# Shaping an antibody against DicA

The starting design is an antibody Fv whose loops rest on a largely helical, acidic surface of DicA, a transcriptional repressor from Eubacteriales. Every structure and binding effect described here is computed, and none comes from an experiment.

Target sequence: MVVDTFKLGNRLRELRENIHATQQELAEALEVSHSYYSRLEEGRRGMTLKTLYRLVDYYDTDANTILDIPKKEERKRGR

Starting design: VH: EVQLQQSGPELEKPGASVKISCKASGYTFTSRSANWVKQSNGKSLEWIGNIYTGSGWTSYNQKFKGRATLTVDKSSSTAYMQLKSLTSEDSAVYYCARRRGPGLKFAYWGQGTTLTVSS VL: DIQMTQSPASLSASVGETVTITCRASKNINRRLAWYQQKQGKSPQLLVYNADNLAEGVPSRFSGSGSGTQFSLKINSLQPEDFGSYYCQHGLRPRWTFGGGTKLEIK

Modelled complex:
């Protein structure tokens, strides 16, 4: 399945709002411009691997949680 | 259990270089940044920089840019900080640290590495 | 850079007393402030995050408060194990800066 940038943007917004952070706070923590981060949440810009690594570190979680993708052990290997 | 184990004390002369290690365990090393902090005179704390261990991307405090170099060895889960052109003002305790949870707070610290620079 | 001004630089108090340490940020940092405890010869340990959340295992006699630019760490009913140094640190953005520290001596 191709990554839906609008679904991903909504997920990023949910994560940020759950910790009561502003877009400016996220932009500063990730060392990106406010406009860059805002576009990520709007689905107007795709996420880079660099941004994914930074979000995983910032939220202290895993990439599956950021991307909203079930972990492998939750999906049967026998497809 | 998250653990950060640093290399032992260093004694160096002015003008030399030193490389301090921080071996991590208890978490996925390549999914987190490693941070370095200097403590001078047993009191002043200064952030030196960080490295995103999976990618190798670094960010430095401007005060240390050009003198400090952060690297990683992914296979040994070890972060390194090299400091060159040492002066007596570099005599300090150096810590590696890792964040926990959202925000930029350091919940896990190595035990510290004492560097003494003297003639 | 965001500068953190911490006071007092040192303080003495008796076991059982209540003390307060303050920290002022040069810029609004919302509630993105951490407190660390450092006992002599040891590494810093996280005590409080996001201004008023106690880190795991921290006794309830510790409390943090504040938002914006003014923050406090309060220690009720001081115990002998509470002596050492305390540091505030803003958690808003790189480059992170720390307060100058407060040395707490128990008599």
């Amino acid at each position: 399945m191709v990554v839906d940038t609008f679904k991903l943007g909504n997920r990023l917004r949910e994560l940020r709002e759950n910790i009561h952070a502003t877009q400016q706070e996220l932009a500063e923590a990730l060392e990106v411009s406010h406009s860059y981060y805002s576009r990520l949440e709007e689905g107007r810009r795709g996420m880079t691997l660099k941004t994914l690594y930074r979000l995983v570190d910032y939220y202290d979680t895993d990439a599956n949680t950021i991307l909203d993708i079930p972990k492998k052990e939750e999906r049967k290997r026998g497809r | 259990e998250v653990q950060l184990q640093q290399s032992g004390p260093e004694l160096e002369k002015p003008g030399a270089s030193v490389k301090i290690s921080c071996k991590a365990s208890g978490y996925t090393f390549t999914s987190r940044s490693a941070n370095w902090v200097k403590q001078s005179n047993g009191k002043s704390l200064e952030w030196i920089g960080n490295i995103y261990t999976g990618s190798g991307w670094t960010s430095y405090n401007q005060k240390f840019k050009g003198r400090a170099t952060l690297t990683v060895d992914k296979s040994s889960s070890t972060a390194y900080m090299q400091l060159k052109s040492l002066t007596s003002e570099d005599s300090a305790v150096y810590y590696c640290a890792r964040r926990r949870g959202p925000g930029l707070k350091f919940a896990y610290w190595g035990q510290g590495t004492t560097l003494t620079v003297s003639s | 850079d965001i500068q953190m001004t911490q006071s007092p630089a040192s303080l003495s108090a008796s076991v059982g007393e209540t003390v307060t340490i303050t920290c002022r940020a040069s810029k609004n940092i919302n509630r993105r402030l951490a407190w660390y405890q450092q006992k002599q010869g040891k590494s810093p340990q996280l005590l409080v995050y996001n201004a008023d959340n106690l880190a795991e295992g921290v006794p309830s006699r510790f409390s943090g408060s504040g938002s914006g630019t003014q923050f406090s760490l309060k220690i009720n009913s001081l115990q002998p194990e509470d002596f050492g140094s305390y540091y505030c640190q803003h958690g808003l953005r790189p480059r992170w800066t720390f307060g100058g520290g407060t040395k707490l001596e128990i008599k």

Numbering is sequential along each chain, and binder residues are marked heavy or light. Heavy Arg32 and Arg98 form salt bridges with target Asp60, heavy Ser33 and Arg99 engage target Asp57, and heavy Pro102 lies against target Ile19 and Tyr59. Light Arg32 pairs with target Glu25, and light Lys27 and Arg93 with target Glu28. Each candidate is built on the best design so far, called the template.

## Candidate 1

What happens with heavy Ser33→Thr, heavy Arg99→Lys and light Leu92→Tyr?

The candidate is predicted to bind far more tightly and becomes the template. Heavy Thr33 keeps serine's hydrogen bonds to target Asp57 and, with an extra methyl, also packs against it. Heavy Lys99 trades a salt bridge to that aspartate for packing and a hydrogen bond to its backbone. Light Tyr92 covers target Glu28 as well as Glu25, although light Lys27 loses its salt bridge. A closer fit may explain the gain, but no change can be credited alone.

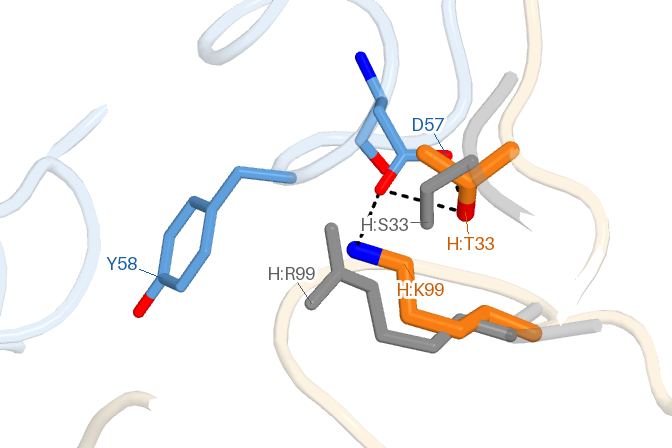
Heavy Arg99→Lys and Ser33→Thr beside target Asp57 and Tyr58, with old side chains gray, new ones orange and target residues blue. In every panel, a dashed line is a polar contact in that particular model; only those that persist from model to model count as bonds in the text.

## Candidate 2

How do heavy Ser31→Leu, light Arg93→Thr and light Trp96→Val fare?

They are predicted to tighten binding, and all are carried forward. The contacts do not explain why. Heavy Leu31 only grazes the target, light Thr93 stays against target Glu28 without arginine's salt bridge, and light position 96 has no lasting contact either way. Elsewhere, light Arg32 gains a hydrogen bond to the backbone of target Ile19.

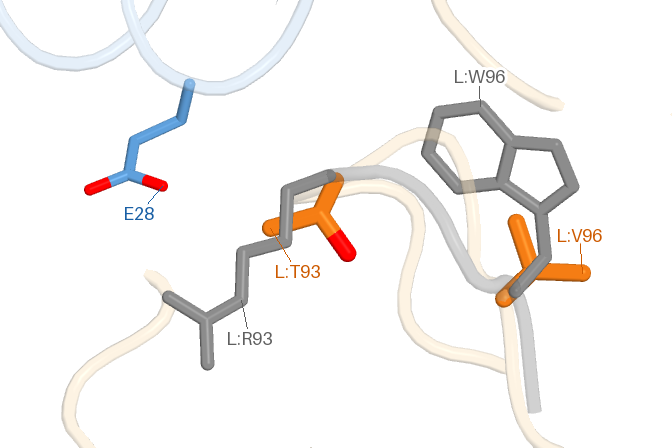
Light Arg93→Thr and Trp96→Val, shown with target Glu28.

## Candidate 3

What follows from heavy Tyr52→Phe, light Tyr92→Leu and light Thr93→Asp?

Predicted binding is far weaker, so the template stays. No reliable pose emerges. In the template, heavy Tyr52 meets target Tyr53, Arg54 and Asp57, while both light residues touch target Glu28. Removing the light-chain ring and placing an acid beside that glutamate could both be costly.

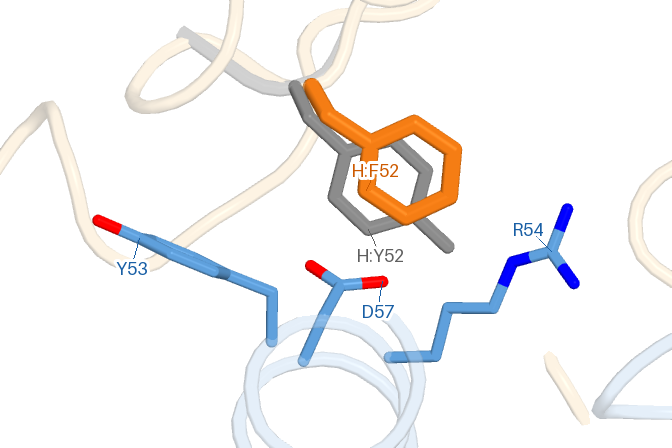
Heavy Tyr52→Phe laid onto the template's pose, with target Tyr53, Arg54 and Asp57.

## Candidate 4

What do heavy Arg32→Phe and heavy Pro102→Asn do?

This candidate is predicted to bind far more weakly and is set aside. Its placement is uncertain, but phenylalanine cannot reproduce arginine's salt bridge to target Asp60. Polar asparagine also seems a poor substitute for proline against the greasy side chains of target Ile19 and Tyr59.

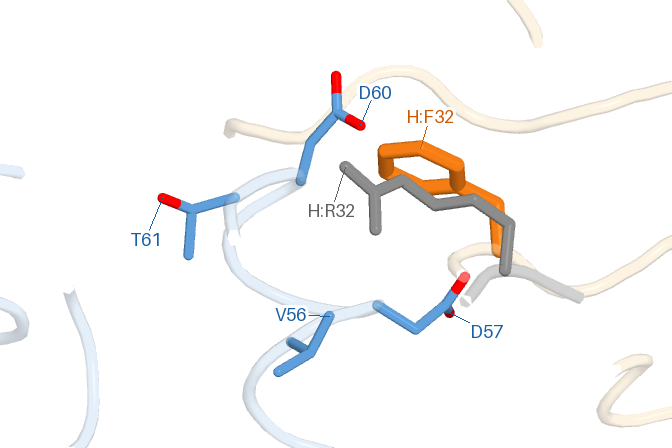
Heavy Arg32→Phe laid onto the template's pose, with target Val56, Asp57, Asp60 and Thr61.

## Candidate 5

Where do heavy Gly103→Ser, light Asn30→His and light Arg95→Asn lead?

They lead to far weaker predicted binding. Heavy Ser103 preserves the backbone hydrogen bond with target Tyr58. Light His30, however, touches target Glu25 without hydrogen bonding to it, and light Asn95 gives up a salt bridge to target Glu31. Those lost polar contacts are plausible causes.

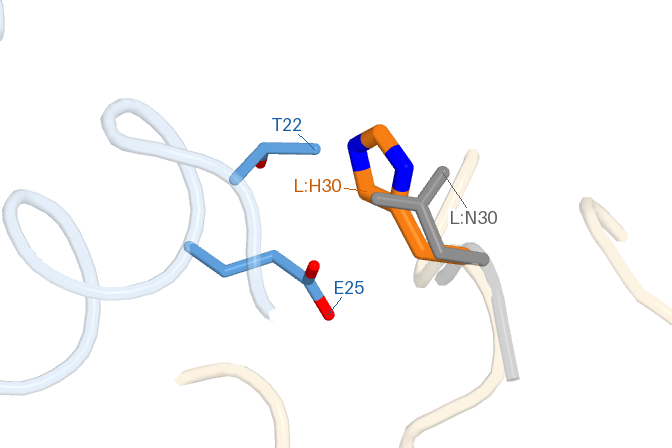
Light Asn30→His near target Thr22 and Glu25.

## Candidate 6

How does the template respond to heavy Ala34→Ile and heavy Trp57→Asp?

The result is predicted to bind more tightly and becomes the new template. In CDR-H2, tryptophan's packing against target Lys50 and Tyr53 gives way to a salt bridge between heavy Asp57 and target Arg54. An acid plausibly suits this basic patch, though heavy Ile34, which has no steady target contact, could help indirectly. Heavy Leu31 also settles against target Tyr53, while heavy Tyr52 and Leu104 lose some packing.

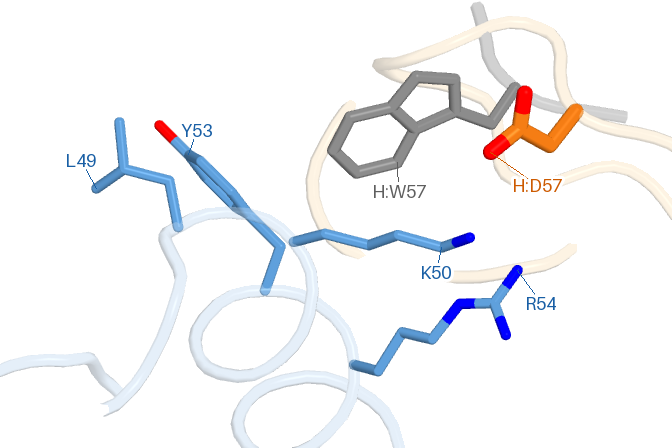
Heavy Trp57→Asp with target Leu49, Lys50, Tyr53 and Arg54.

## Candidate 7

What comes of heavy Leu104→Phe, heavy Phe106→Leu and light Pro94→Ser?

Predicted binding is about the same, and the template is kept. The larger heavy Phe104 reaches target Ala29 and Tyr58, whereas light Ser94 loses proline's snug contact with target Ala29 and Glu31. Heavy position 106 stays out of steady contact. The gains and losses may cancel.

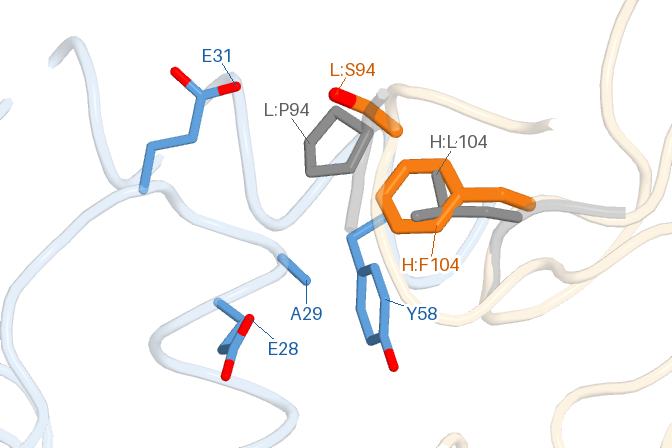
Light Pro94→Ser and heavy Leu104→Phe with target Glu28, Ala29, Glu31 and Tyr58.

## Candidate 8

What about heavy Tyr52→Gln, light Tyr92→Leu and light Pro94→Ser?

The combination is predicted to bind far more weakly, with no dependable pose. It removes the rings that rest on target Arg54, on Glu25 and Glu28, and on Ala29 and Glu31, respectively. Losing so much rigid packing surface together may be the problem.

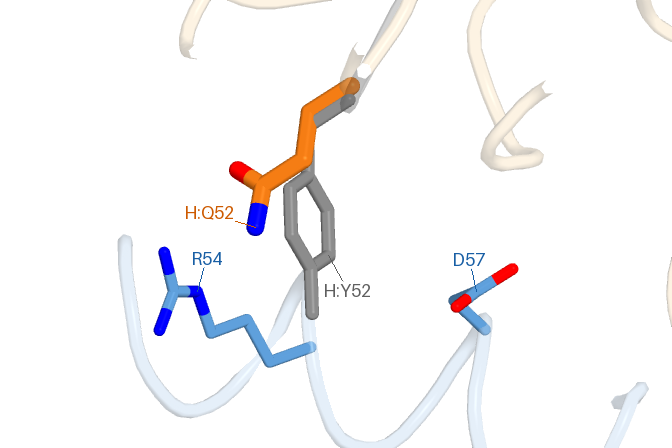
Heavy Tyr52→Gln laid onto the template's pose, with target Arg54 and Asp57.

## Candidate 9

What is the effect of heavy Thr33→Gly and heavy Pro102→Gly?

Far weaker binding is predicted, and the complex cannot be placed with confidence. Glycine has no side chain to replace threonine's hold on target Asp57 or proline's on target Ile19 and Tyr59. It may also loosen CDR-H1 and CDR-H3, making them costlier to order on binding.

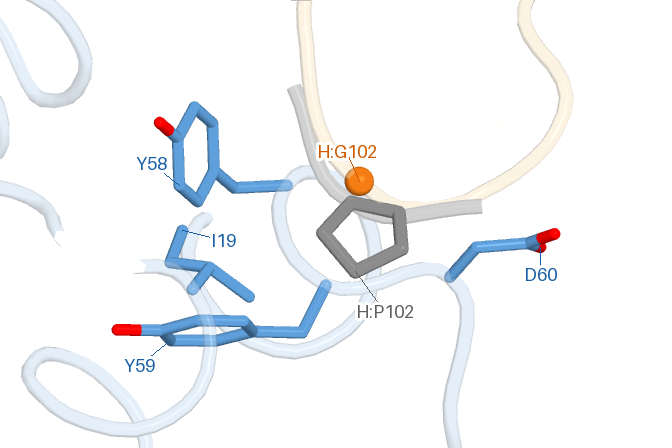
Heavy Pro102→Gly laid onto the template's pose, with target Ile19, Tyr58, Tyr59 and Asp60.

## Candidate 10

How do heavy Thr33→Asn, heavy Tyr52→Gln and light Arg32→Thr turn out?

The candidate is predicted to bind far more weakly, and its pose is unresolved. In the template, light Arg32 spans target Glu25 and the backbone of target Ile19 and His20. Threonine is uncharged and probably too short for that job. The heavy changes may also disturb contacts with target Asp57 and Arg54.

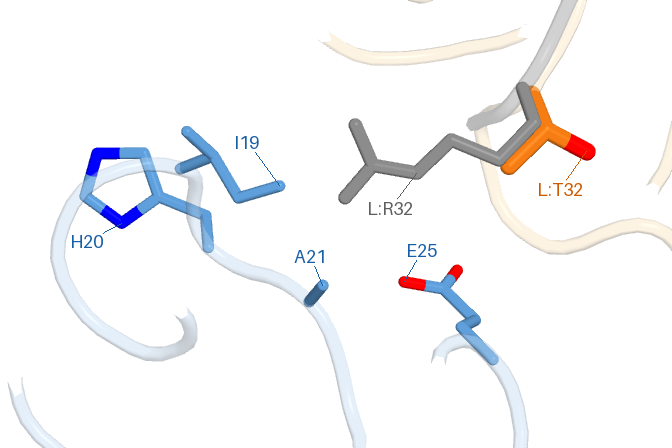
Light Arg32→Thr laid onto the template's pose, with target Ile19, His20, Ala21 and Glu25.

## Candidate 11

What results from heavy Tyr52→Leu, heavy Gly101→Thr and heavy Pro102→Thr?

Binding is predicted to be far weaker, and no trustworthy pose is available. The template's heavy Gly101 hydrogen bonds to target Asp60 through its backbone, so branched residues here and at the neighbouring proline might distort a closely fitted loop. Leucine also removes the ring lying against target Arg54.

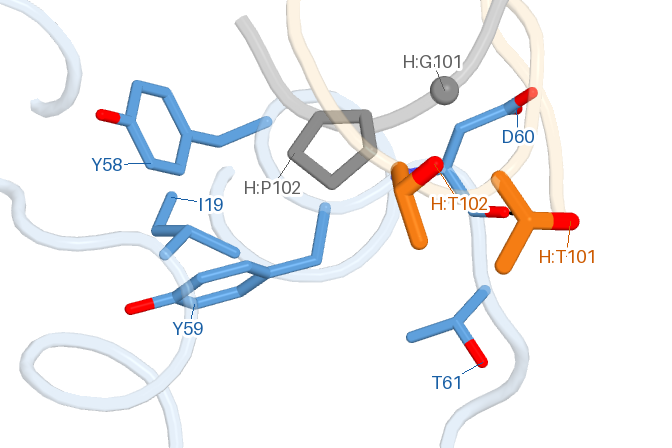
Heavy Pro102→Thr and Gly101→Thr with target Ile19, Tyr58, Tyr59, Asp60 and Thr61.

## Candidate 12

What if heavy Tyr52→Phe is paired with heavy Leu104→Phe?

Predicted binding is essentially unchanged, so the template stands. Heavy Phe52 keeps contact with target Arg54 and adds target Asp57. Heavy Phe104 meets target Ala29 and Tyr58, while light Thr93 slips off target Glu28. The hydroxyl of heavy Tyr52 thus looks dispensable, which points to the light changes as the likelier trouble in candidate 3.

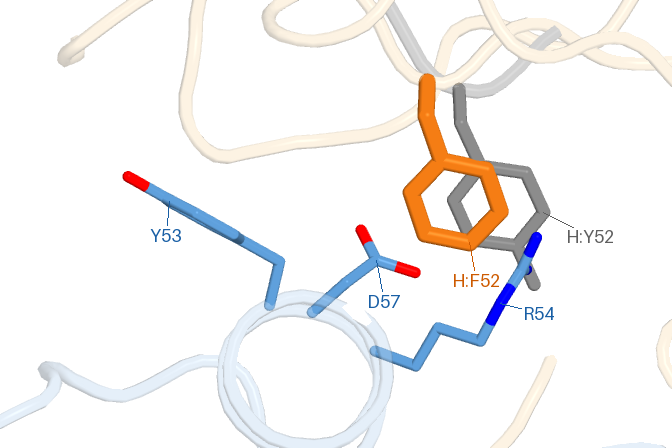
Heavy Tyr52→Phe beside target Tyr53, Arg54 and Asp57.

## Candidate 13

How does a candidate with heavy Leu31→Val, heavy Gly101→Phe and light Arg32→Gly compare?

It is predicted to bind far more weakly and finds no convincing pose. Light Gly32 lacks the side chain that pairs with target Glu25, heavy Phe101 may crowd the loop near target Asp60, and heavy Val31 may fall short of target Tyr53. Their effects cannot be separated.

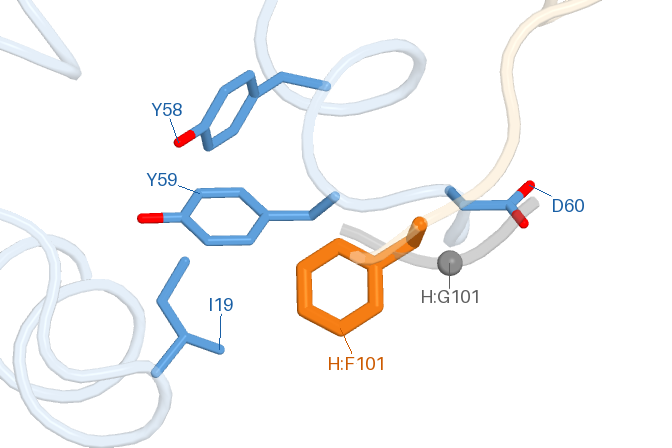
Heavy Gly101→Phe with target Ile19, Tyr58, Tyr59 and Asp60.

## Candidate 14

What do heavy Leu31→His and light Tyr92→Ala bring?

They bring weaker predicted binding. Heavy His31 only brushes target Tyr53, where leucine fits closely. Light Ala92 just skims target Glu28 and Ala29, whereas tyrosine lies across target Glu25 and Glu28. Thinner packing at either site could account for the decline.

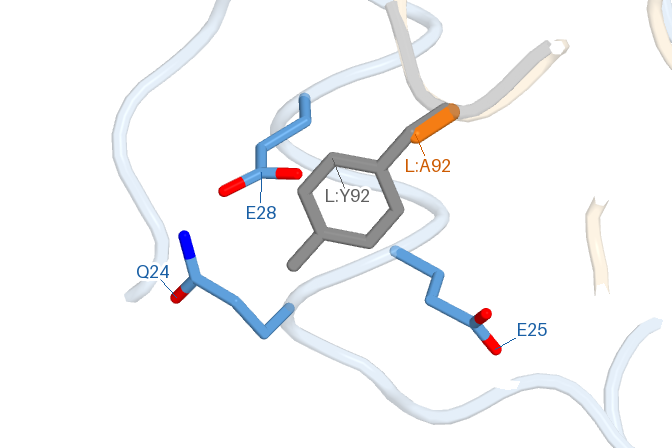
Light Tyr92→Ala near target Gln24, Glu25 and Glu28.

## Candidate 15

What happens when heavy Thr33→Ser, light Arg32→Tyr and light Tyr92→Ala are combined?

This design is predicted to bind more weakly. Heavy Ser33 retains the hydrogen bonds to target Asp57 but not the packing, and light Ala92 again hardly reaches the target. Light Tyr32 hydrogen bonds to target Glu25, perhaps partly compensating for arginine's lost salt bridge and backbone contacts.

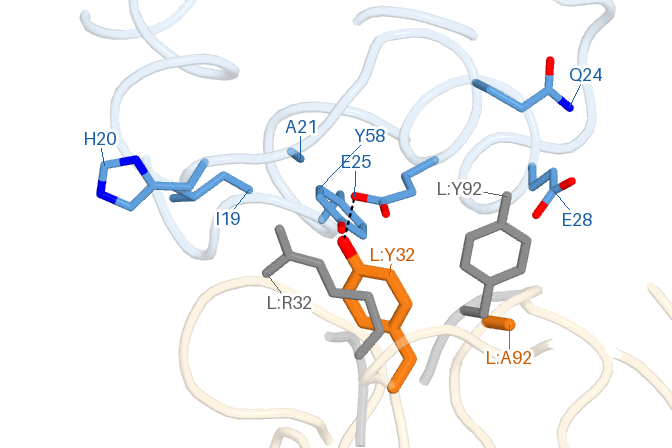
Light Arg32→Tyr and Tyr92→Ala with target Ile19, His20, Ala21, Gln24, Glu25, Glu28 and Tyr58.

## Candidate 16

Where do light Arg32→Ile and light Pro94→Asp leave the design?

It is predicted to bind far more weakly. Light Ile32 still touches target Glu25, but its side chain offers neither charge nor hydrogen bonds. Light Asp94 puts a negative charge close to target Glu31, so lost attraction and new repulsion probably add up.

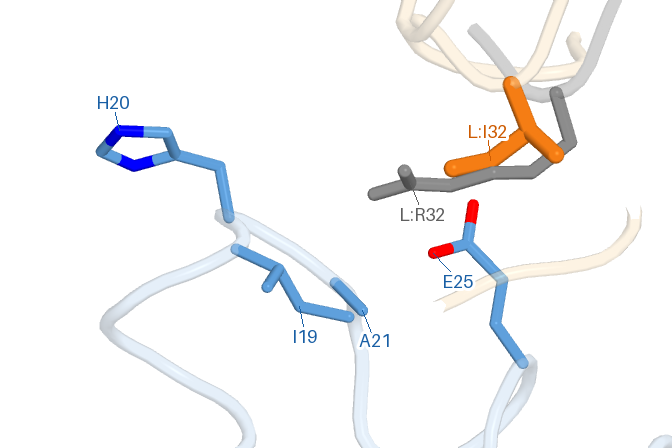
Light Arg32→Ile with target Ile19, His20, Ala21 and Glu25.

## Candidate 17

How do heavy Arg100→Ser, heavy Pro102→Gln and light Tyr92→Met perform?

The prediction is far weaker binding, which the contacts only partly explain. Light Met92 loses contact with target Glu28, but heavy Gln102 still meets target Ile19 and Tyr59, and heavy position 100 remains marginal. Proline may matter for the loop's shape as well as for its packing.

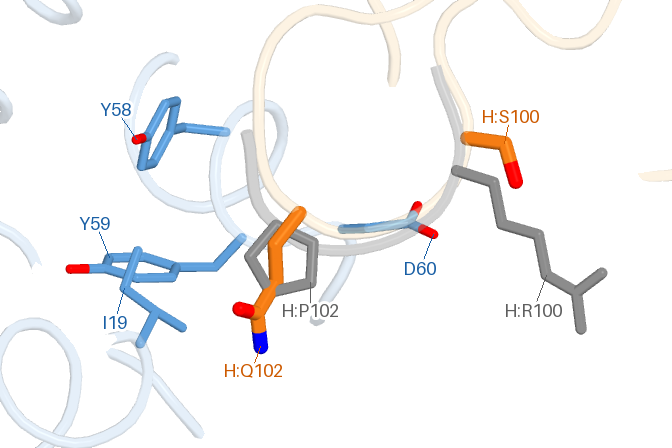
Heavy Pro102→Gln and Arg100→Ser with target Ile19, Tyr58, Tyr59 and Asp60.

## The resulting design

Candidate 6 is the best overall, with a confidently modelled interface and far tighter predicted binding than the start. It carries heavy Ser31→Leu, Ser33→Thr, Ala34→Ile, Trp57→Asp and Arg99→Lys, together with light Leu92→Tyr, Arg93→Thr and Trp96→Val.

Final sequence: VH: EVQLQQSGPELEKPGASVKISCKASGYTFTLRTINWVKQSNGKSLEWIGNIYTGSGDTSYNQKFKGRATLTVDKSSSTAYMQLKSLTSEDSAVYYCARKRGPGLKFAYWGQGTTLTVSS VL: DIQMTQSPASLSASVGETVTITCRASKNINRRLAWYQQKQGKSPQLLVYNADNLAEGVPSRFSGSGSGTQFSLKINSLQPEDFGSYYCQHGYTPRVTFGGGTKLEIK

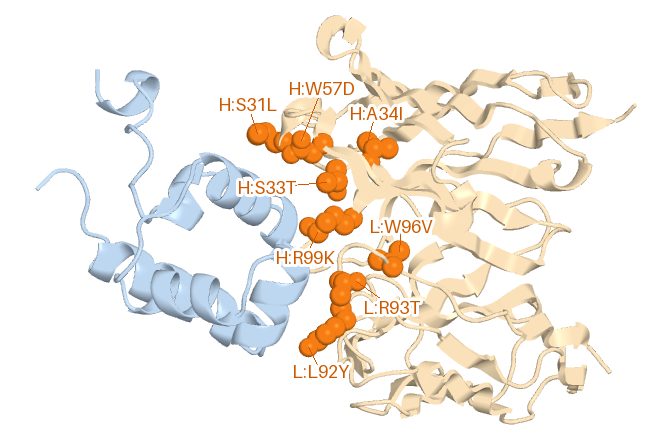
The whole final complex, with the target pale blue, the binder pale orange and side chains that differ from the start as orange spheres.

## What DicA wants from a binder

The predictions favor charges matched to each patch: heavy Arg32 and Arg98 at target Asp60, light Arg32 at target Glu25 and the nearby backbone, and heavy Asp57 at target Arg54. They also favor residues that both pack and hydrogen bond, such as heavy Thr33 and Lys99 at target Asp57 and light Asn30 at target Glu25.

For shape, they favor tyrosine at light 92, an aromatic ring at heavy 52, leucine at heavy 31, and the compact heavy Gly101, Pro102 and Gly103 stretch against target Ile19 and Tyr58 through Asp60. Extra bulk at heavy 104 shows no clear benefit.

Because the changes come in groups, these preferences are inferences. The predictions argue against placing acids near target Glu28 or Glu31, replacing either chain's Arg32, shrinking the contacting aromatic rings, or remodelling the tip of CDR-H3.